Tuning an antibody against a MoaB/Mog domain

The target is a MoaB/Mog domain-containing protein from the TACK group of archaea. Its site is mostly helical and mixes exposed hydrophobic side chains with acidic ones. The binder is an antibody Fv.

Target sequence: MSESTRKHKTEAPTKLRFAIFTCSTSRYQQLKERGQVKDVSGDLIESALKNAGHAVSIRKIISDDRIMIEESARHVLGSPDIDAAVFCGGTGITSTDVTIETVTPLLEKTLPGFGETFRRFSYDQIGSASILSRAIAGVAKGKAFFCIPGSPDAVGLCLERLILAEAGHVVKHARE

Starting binder: VH: QVQLQESGPGLVAPSQSLSITCTVSGFSLTSYIVNWVRQPPGKGLEWLGMINFDGYTDYNSALKSRLSISKDNSKSQVFLKMNSLHTDDTARYYCARQKGSRLDYWGQGTTVTVSS VL: DIVLTQSPASLSASVGETVTITCRASGNIGFNLAWYQQKQGKSPQLLVYYALILNDGVPSRFSGSGSGTQYSLKINSLQPDDFGSYYCQHKDGYRITFGGGTKLEIK

Predicted structure:
Amino acid sequence: MSESTRKHKTEAPTKLRFAIFTCSTSRYQQLKERGQVKDVSGDLIESALKNAGHAVSIRKIISDDRIMIEESARHVLGSPDIDAAVFCGGTGITSTDVTIETVTPLLEKTLPGFGETFRRFSYDQIGSASILSRAIAGVAKGKAFFCIPGSPDAVGLCLERLILAEAGHVVKHARE
Amino acid sequence: QVQLQESGPGLVAPSQSLSITCTVSGFSLTSYIVNWVRQPPGKGLEWLGMINFDGYTDYNSALKSRLSISKDNSKSQVFLKMNSLHTDDTARYYCARQKGSRLDYWGQGTTVTVSS
Amino acid sequence: DIVLTQSPASLSASVGETVTITCRASGNIGFNLAWYQQKQGKSPQLLVYYALILNDGVPSRFSGSGSGTQYSLKINSLQPDDFGSYYCQHKDGYRITFGGGTKLEIK
Repeated sequence: MSESTRKHKTEAPTKLRFAIFTCSTSRYQQLKERGQVKDVSGDLIESALKNAGHAVSIRKIISDDRIMIEESARHVLGSPDIDAAVFCGGTGITSTDVTIETVTPLLEKTLPGFGETFRRFSYDQIGSASILSRAIAGVAKGKAFFCIPGSPDAVGLCLERLILAEAGHVVKHARE
Repeated sequence: QVQLQESGPGLVAPSQSLSITCTVSGFSLTSYIVNWVRQPPGKGLEWLGMINFDGYTDYNSALKSRLSISKDNSKSQVFLKMNSLHTDDTARYYCARQKGSRLDYWGQGTTVTVSS
Repeated sequence: DIVLTQSPASLSASVGETVTITCRASGNIGFNLAWYQQKQGKSPQLLVYYALILNDGVPSRFSGSGSGTQYSLKINSLQPDDFGSYYCQHKDGYRITFGGGTKLEIK
């Protein structure tokens, strides 16, 4: 680790304000039909962020719909009170998985190492099946954006090994 | 559908070696990690070690010098060997499949008694 | 190395009661905690993973909670089949650590 990288980590903000978007058509429809839905992956993200001293300013379930996803990302971009966003779900390779394709064009810079490192850790759990797993991170307007798979295993991995460890550093660099 | 079954010697003399076979079905050893766990009579669970889908192994550090885990993917079998047995090694021995950070399927276990 | 401390070590309760079993980690482990039930003479069975998530087929009267260093397993409306031992578990790298266990006995 270079001295510059080490110095940036020690000066990074320790408390960030997050938006959480669960991208799931089935959960979105259940929410509309029943007025509530169980969102285990969203619960994990919120619990992990709060336990680490972060705040959760927005938590919302949206459909695998490009318009909803883009509107959510643009809302974050326009909100001075939000430092980072997590989009959870819709990152697979099926025709309805559009989260990465929708968010990526809004980013000023991407962090290809996020997806690479995610798959490196995922390989230790599921082997070569990890090649099917997509995750990205990037920055825009001084904010961090994370698009991660929707399964609890993938959420746990992304939070523990990547987002909680590096989000403050990413935001700090995005604002320099 | 997912099943693990341990087969071991039952009774073993002190100073000898223990060999236990875990036969799995319903999943591939090239896709999952398998762990070994033991439980002495009336006591808690003690992790022994694991073997990864590519053959990498790691062990309980207190027991590492006496343990060896290997597998045969084509036979769907995982093997535990423990050398230099003591009476304290008397336990029920389990194999368990790992998913993420958890052990989602367990064998029924095999009891090994170390006694003269 | 993370140490998991369960309390109480044993607990007596009646059918129909609600009980809570705790697991304390010696350092922050986030939500990487699992709970297992072991009925007498049987192998352990996964109940809860990632501190919060019920394994498939586990009755909804079980619930997990906590994060960081403090975790709980709550069992509402105890049934006769719930008596046995309960273990928490953490994984660090490839290595797995279990709590010492809590024995839940019929009163």

The site spans three stretches of the target: V40 to N51, Y123 to G127, and P152 to L164. Binder residues are marked HC (heavy chain) or LC (light chain) and numbered sequentially along each chain, without an antibody numbering scheme. Unmarked residues are the target's.

All structures and binding changes here are computed predictions, not observations. Each design is made from, and compared with, the best so far, called the incumbent.

With LC N32I, would the binder hold the target more firmly? Prediction: no, far less firmly. LC N32, in CDR-L1, hydrogen bonds to E160, and with isoleucine there the complex cannot be modelled reliably. A hydrocarbon side chain has nothing to offer a carboxylate, which may explain the loss. The starting binder remains the incumbent.

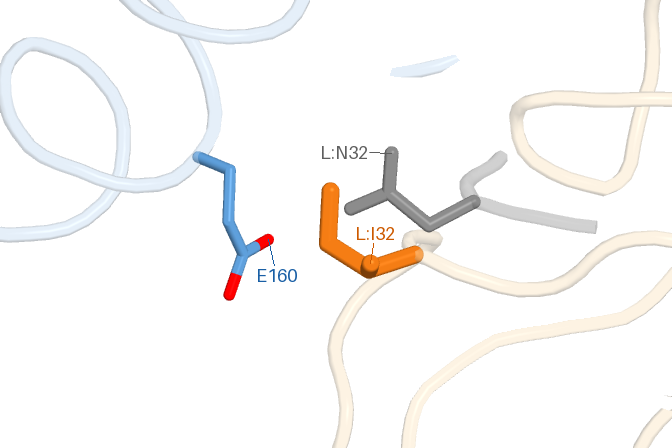
LC N32I beside E160, with the old side chain in gray, the new one in orange and target residues in blue. In every panel, a dashed line is a polar contact in that particular model; the discussion ignores those that don't recur across predictions.

Suppose LC L52Q is present. Does the antibody become a poorer binder? Prediction: no, a better one. The leucine in CDR-L2 only grazes D43 and S47, whereas glutamine hydrogen bonds to S47. An amide seems to suit this polar patch of helix, even though LC I53 loses contact with L44. This design becomes the incumbent.

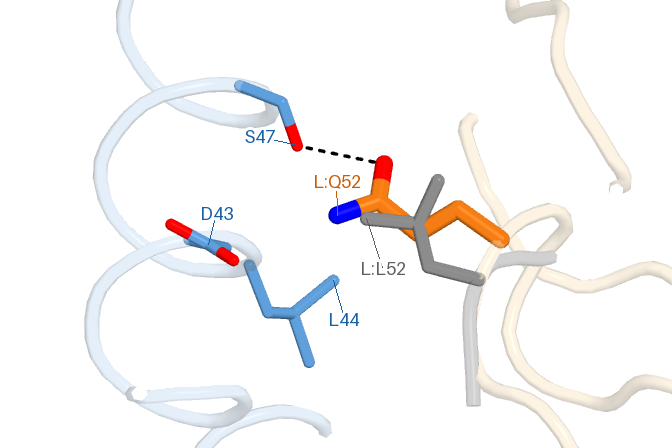
LC L52Q with D43, L44 and S47.

After LC G30L, does the binder bind more or less avidly? Prediction: more avidly, it seems. The CDR-L1 glycine has no lasting contact, while leucine rests against E160, plausibly along the nonpolar part of its side chain. LC Q52 also gains contact with L44 and a hydrogen bond to the D43 backbone, while framework residue LC S67 loses one to N51. The mutation is kept.

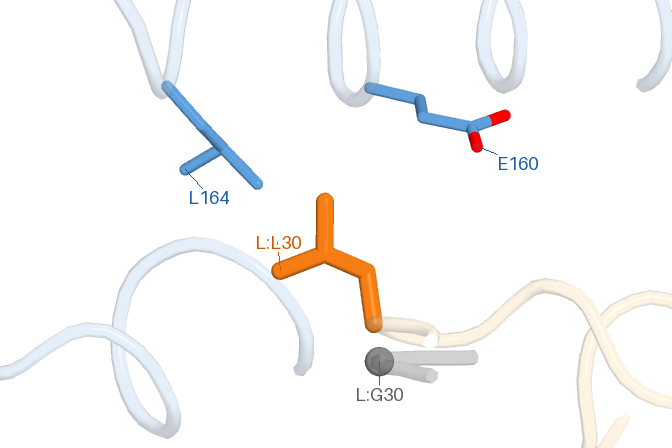
LC G30L with E160 and L164.

Would HC F53L give a firmer hold? Prediction: no, a much weaker one. The phenylalanine in CDR-H2 lies across the stretch from Y123 to G127, of which leucine reaches only I126. LC Y50 also stops leaning on D153, and LC Q52 loses its backbone hydrogen bond. Hydrophobicity alone appears insufficient without the broad, flat ring. Phenylalanine stays.

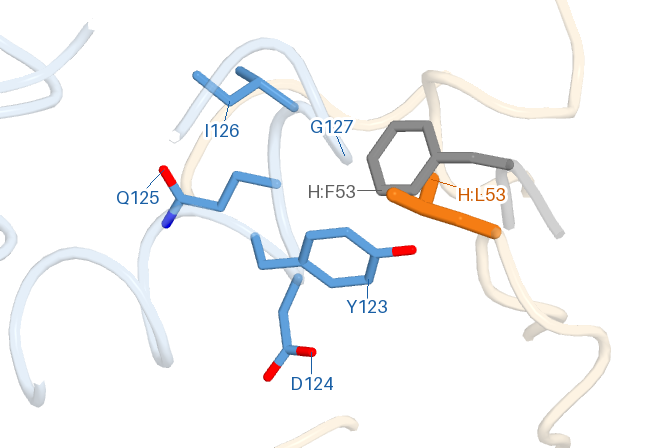
HC F53L with the stretch from Y123 to G127.

Does LC F31V make a poorer binder? Prediction: yes, far poorer. This CDR-L1 phenylalanine sits between two helices, touching L44 and A48 on one and G156, L159 and E160 on the other. Valine meets only N51, and is probably too short to fill the space. LC L30 also loses E160 and LC Y50 loses D153. The incumbent stands.

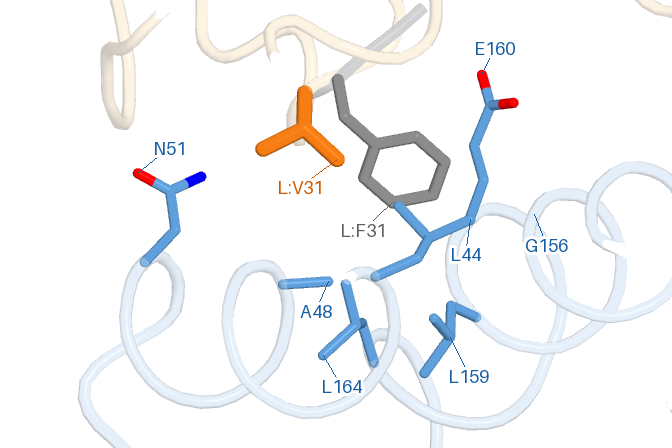
LC F31V with L44, A48, N51, G156, L159 and E160.

After HC G100L and LC N32K/Y50R, is binding more or less avid? Prediction: much less avid. No dependable binding arrangement emerges. HC G100, in CDR-H3, only brushes Q125 and D153, but LC N32 hydrogen bonds to E160, and LC Y50, in CDR-L2, touches L44 and hydrogen bonds to D153. Positive charges might look ideal beside those acids, yet charge alone does not rescue this combination. The blame cannot be assigned to one mutation, and none is kept.

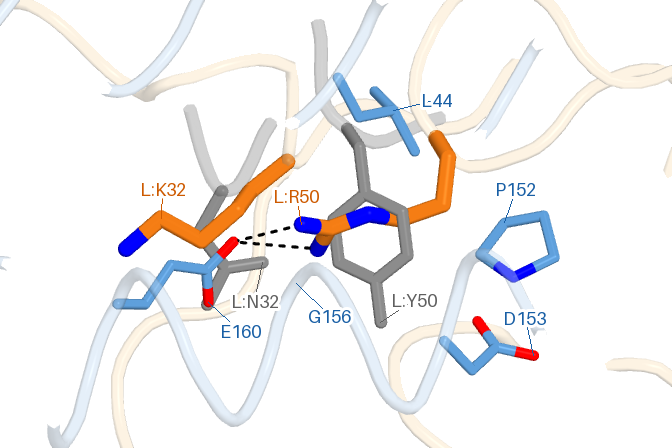
LC Y50R and LC N32K with L44, D153 and E160.

With LC G93D, would the binder hold on more firmly? Prediction: no, about as firmly as before. Neither glycine nor aspartate at this CDR-L3 position keeps in contact with the target. Neighbouring LC Y94 loses a hydrogen bond to D124 at no evident cost. The incumbent is unchanged.

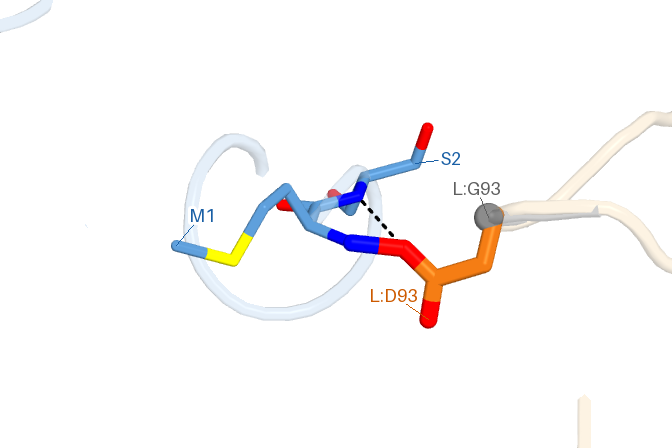
LC G93D with the target's M1 and S2.

Suppose HC F53Q and LC N32H/Y49M are present. Is the result a poorer binder? Prediction: yes, much poorer. The binder cannot be placed with any certainty. Framework residue LC Y49 only skims P152, so the likelier causes are removing the ring over Y123 to G127 and replacing the asparagine that bonds to E160. Both positions have already proved sensitive alone, though this design cannot separate them. All three mutations are dropped.

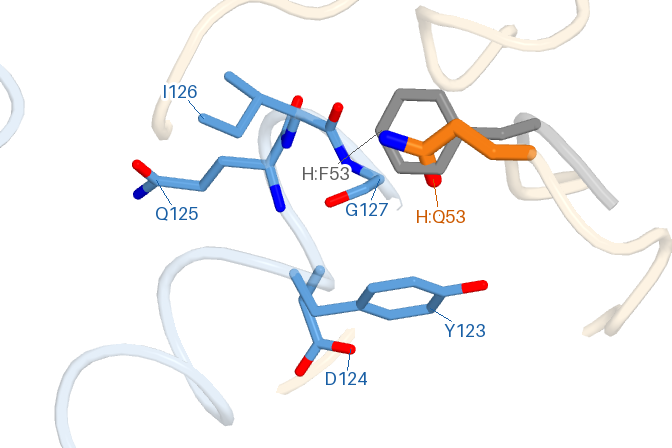
HC F53Q with the stretch from Y123 to G127.

After HC F53Y and LC F31E/Y49W, does the binder bind more or less avidly? Prediction: far less avidly, it seems. Again there is no trustworthy model of the complex. Glutamate at LC 31 would put a negative charge among hydrophobic residues and beside E160, a plausible problem. Whether the added hydroxyl at HC 53 or the larger ring at LC 49 would be tolerated alone remains unknown. The incumbent stays.

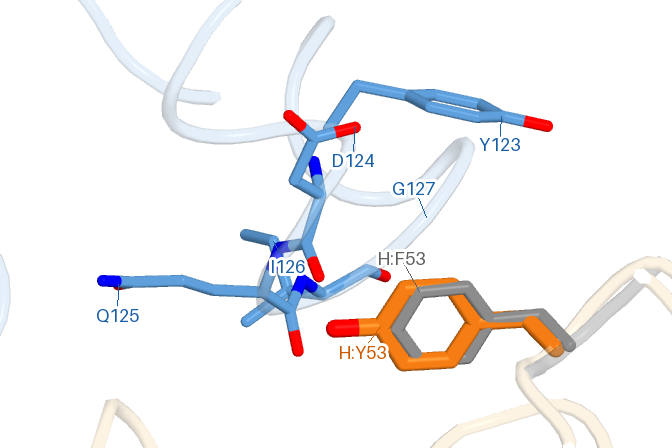
HC F53Y with Y123 to G127, the variant overlaid on the earlier design's pose.

Would HC D54E/G100F/S101K give a firmer hold? Prediction: yes, a firmer one. In CDR-H2, the aspartate scarcely reaches Y123, while the longer glutamate lies against it and hydrogen bonds to it. In CDR-H3, phenylalanine covers Q125, I126 and D153, where glycine made little contact, and lysine replaces an unengaged serine to form a salt bridge with E160. LC S67 regains its bond to N51, while HC F53 gives up I126 and LC Q52 lets go of D43 and L44. The credit belongs to the set for now, and all three mutations enter the incumbent.

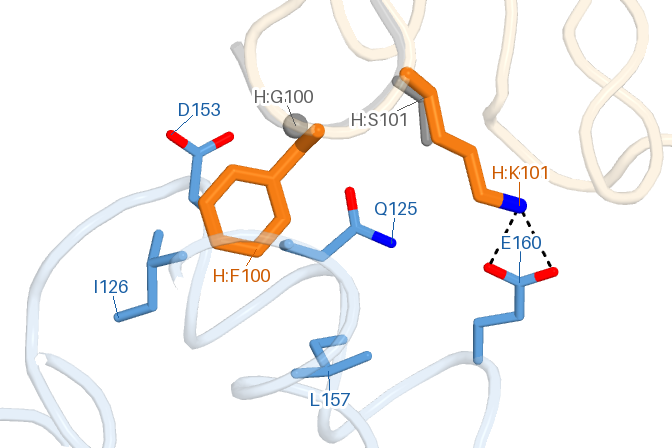
HC G100F and HC S101K with Q125, I126, D153 and E160.

Does HC F53S make a poorer binder? Prediction: yes, far poorer. Serine holds none of the ring's contacts with Y123, D124 and G127, and the binder shifts on the target. HC E54 loses its bond to Y123 and ends up near the like-charged D124, while LC L30 loses E160 and LC F31 loses A48. The ring seems to help position the whole interface, and it is retained.

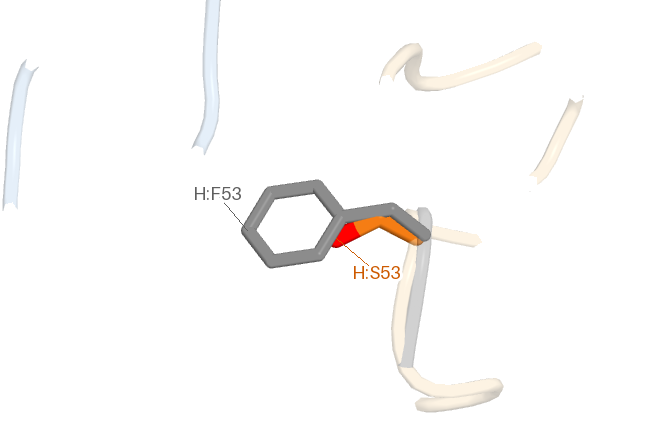
HC F53S, with the old binder overlaid on the new pose and no target residue near enough to draw.

After HC I33H/K101R and LC Q52L, is binding more or less avid? Prediction: less avid. In CDR-H1, histidine hydrogen bonds to the backbone of D124, which isoleucine hardly touched, and arginine preserves the salt bridge to E160. But leucine at LC 52 trades the hydrogen bond to S47 for contact with D43, and LC F31 loses E160. Undoing the earlier helpful glutamine is a reasonable suspect, although it is not isolated here. The set is discarded.

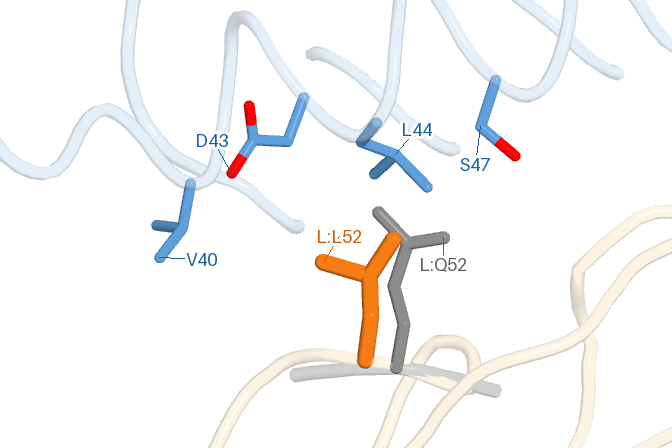
LC Q52L with V40, D43, L44 and S47.

With LC F31Y, would the binder hold on more firmly? Prediction: no, far less firmly. Tyrosine keeps L44 and A48 and adds a hydrogen bond to E160, but loses G156 and L159. LC L30 moves from E160 to N51, and the hydrogen bonds from LC Q52 and LC S67 disappear. The hydroxyl probably keeps the ring from seating as before. Together with valine, this suggests a space that needs a close nonpolar fit. Phenylalanine stays.

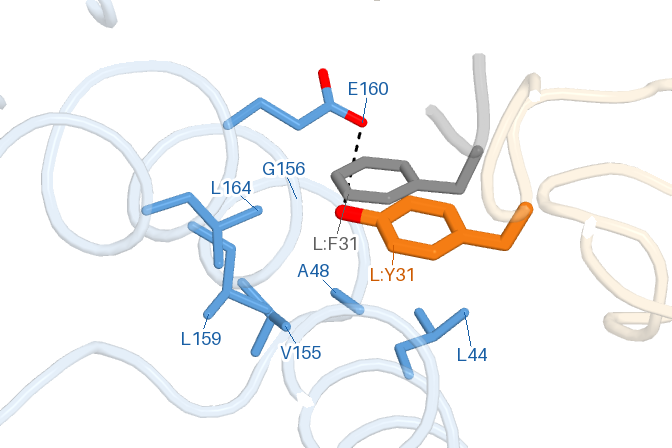
LC F31Y with L44, A48, G156, L159 and E160.

Suppose HC F100G restores the original glycine. Does the antibody become a poorer binder? Prediction: no, about as good as before. The ring's contacts with Q125, I126 and D153 largely vanish, but HC F53 recovers I126, HC K99 forms a salt bridge with D153, and LC Q52 bonds to the D43 backbone again. These may compensate. The earlier gain thus seems to need only HC E54, HC K101 or both. With no improvement, the incumbent keeps its phenylalanine.

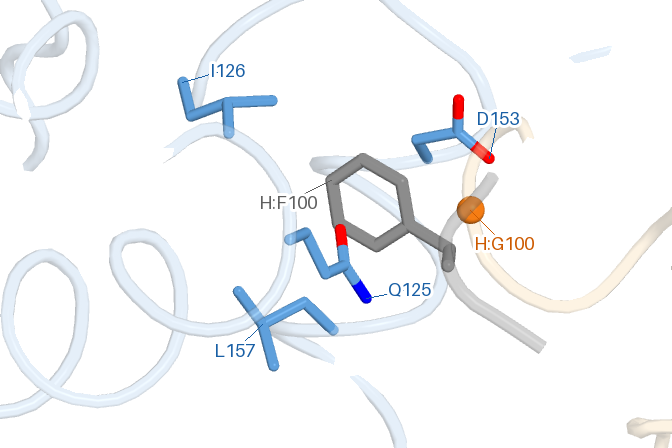
HC F100G with Q125, I126, D153 and L157.

After LC Y50N, does the binder bind more or less avidly? Prediction: much less avidly, it seems. Tyrosine lies against L44, P152 and D153 and hydrogen bonds to D153. Asparagine only grazes L44, P152 and G156, and the bond is gone. The position appears to need both a ring and a polar tip with enough reach. The mutation is dropped.

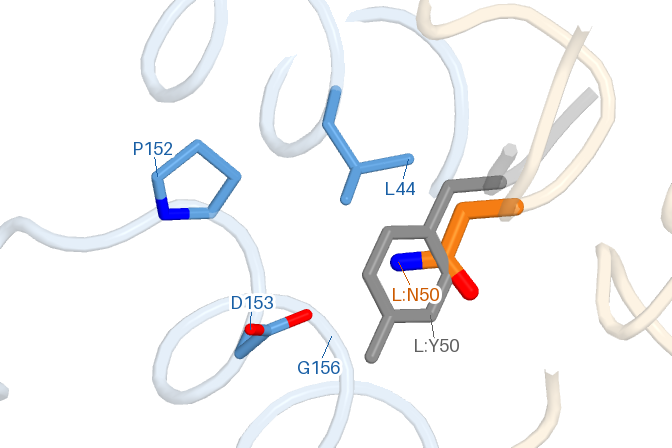
LC Y50N with L44, P152, D153 and G156.

The best design overall carries HC D54E/G100F/S101K and LC G30L/L52Q. It is predicted to bind far better than the starting antibody, with a confidently modelled interface.

Final binder: VH: QVQLQESGPGLVAPSQSLSITCTVSGFSLTSYIVNWVRQPPGKGLEWLGMINFEGYTDYNSALKSRLSISKDNSKSQVFLKMNSLHTDDTARYYCARQKFKRLDYWGQGTTVTVSS VL: DIVLTQSPASLSASVGETVTITCRASGNILFNLAWYQQKQGKSPQLLVYYAQILNDGVPSRFSGSGSGTQYSLKINSLQPDDFGSYYCQHKDGYRITFGGGTKLEIK

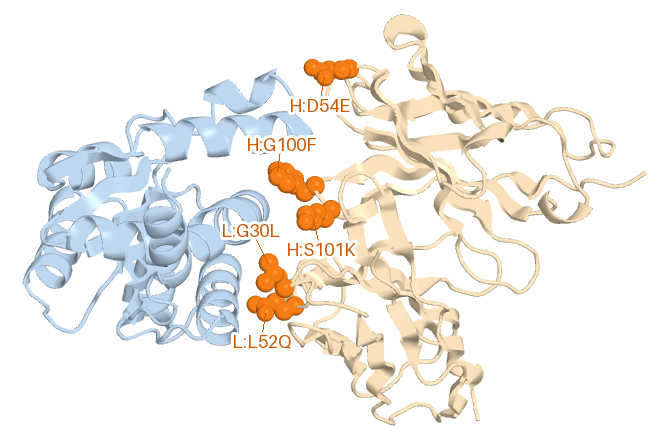
The whole final complex, with the target in pale blue, the binder in pale orange and side chains that differ from the start as orange spheres.

The predictions favor a binder built on three aromatic residues: phenylalanine at LC 31 between the helices bearing L44 and L159, phenylalanine at HC 53 over Y123 to G127, and tyrosine at LC 50 reaching from L44 to D153. Around these, they favor polar partners for the target's acids, with LC N32 and HC K101 at E160 and HC R102 at D153, though that arginine was never varied.

Predicted gains come from positions that initially make little contact: glutamine at LC 52 for S47, leucine at LC 30 against E160 and L164, and the pairing of HC E54, which reaches Y123, with HC K101. The ring at HC 100 looks optional, and LC 93 tolerates aspartate. The changes to avoid are shrinking any of the three key aromatics, adding a polar group at LC 31 and replacing LC N32. On this target, a new hydrogen bond or opposite charge is not expected to make up for disturbing that core.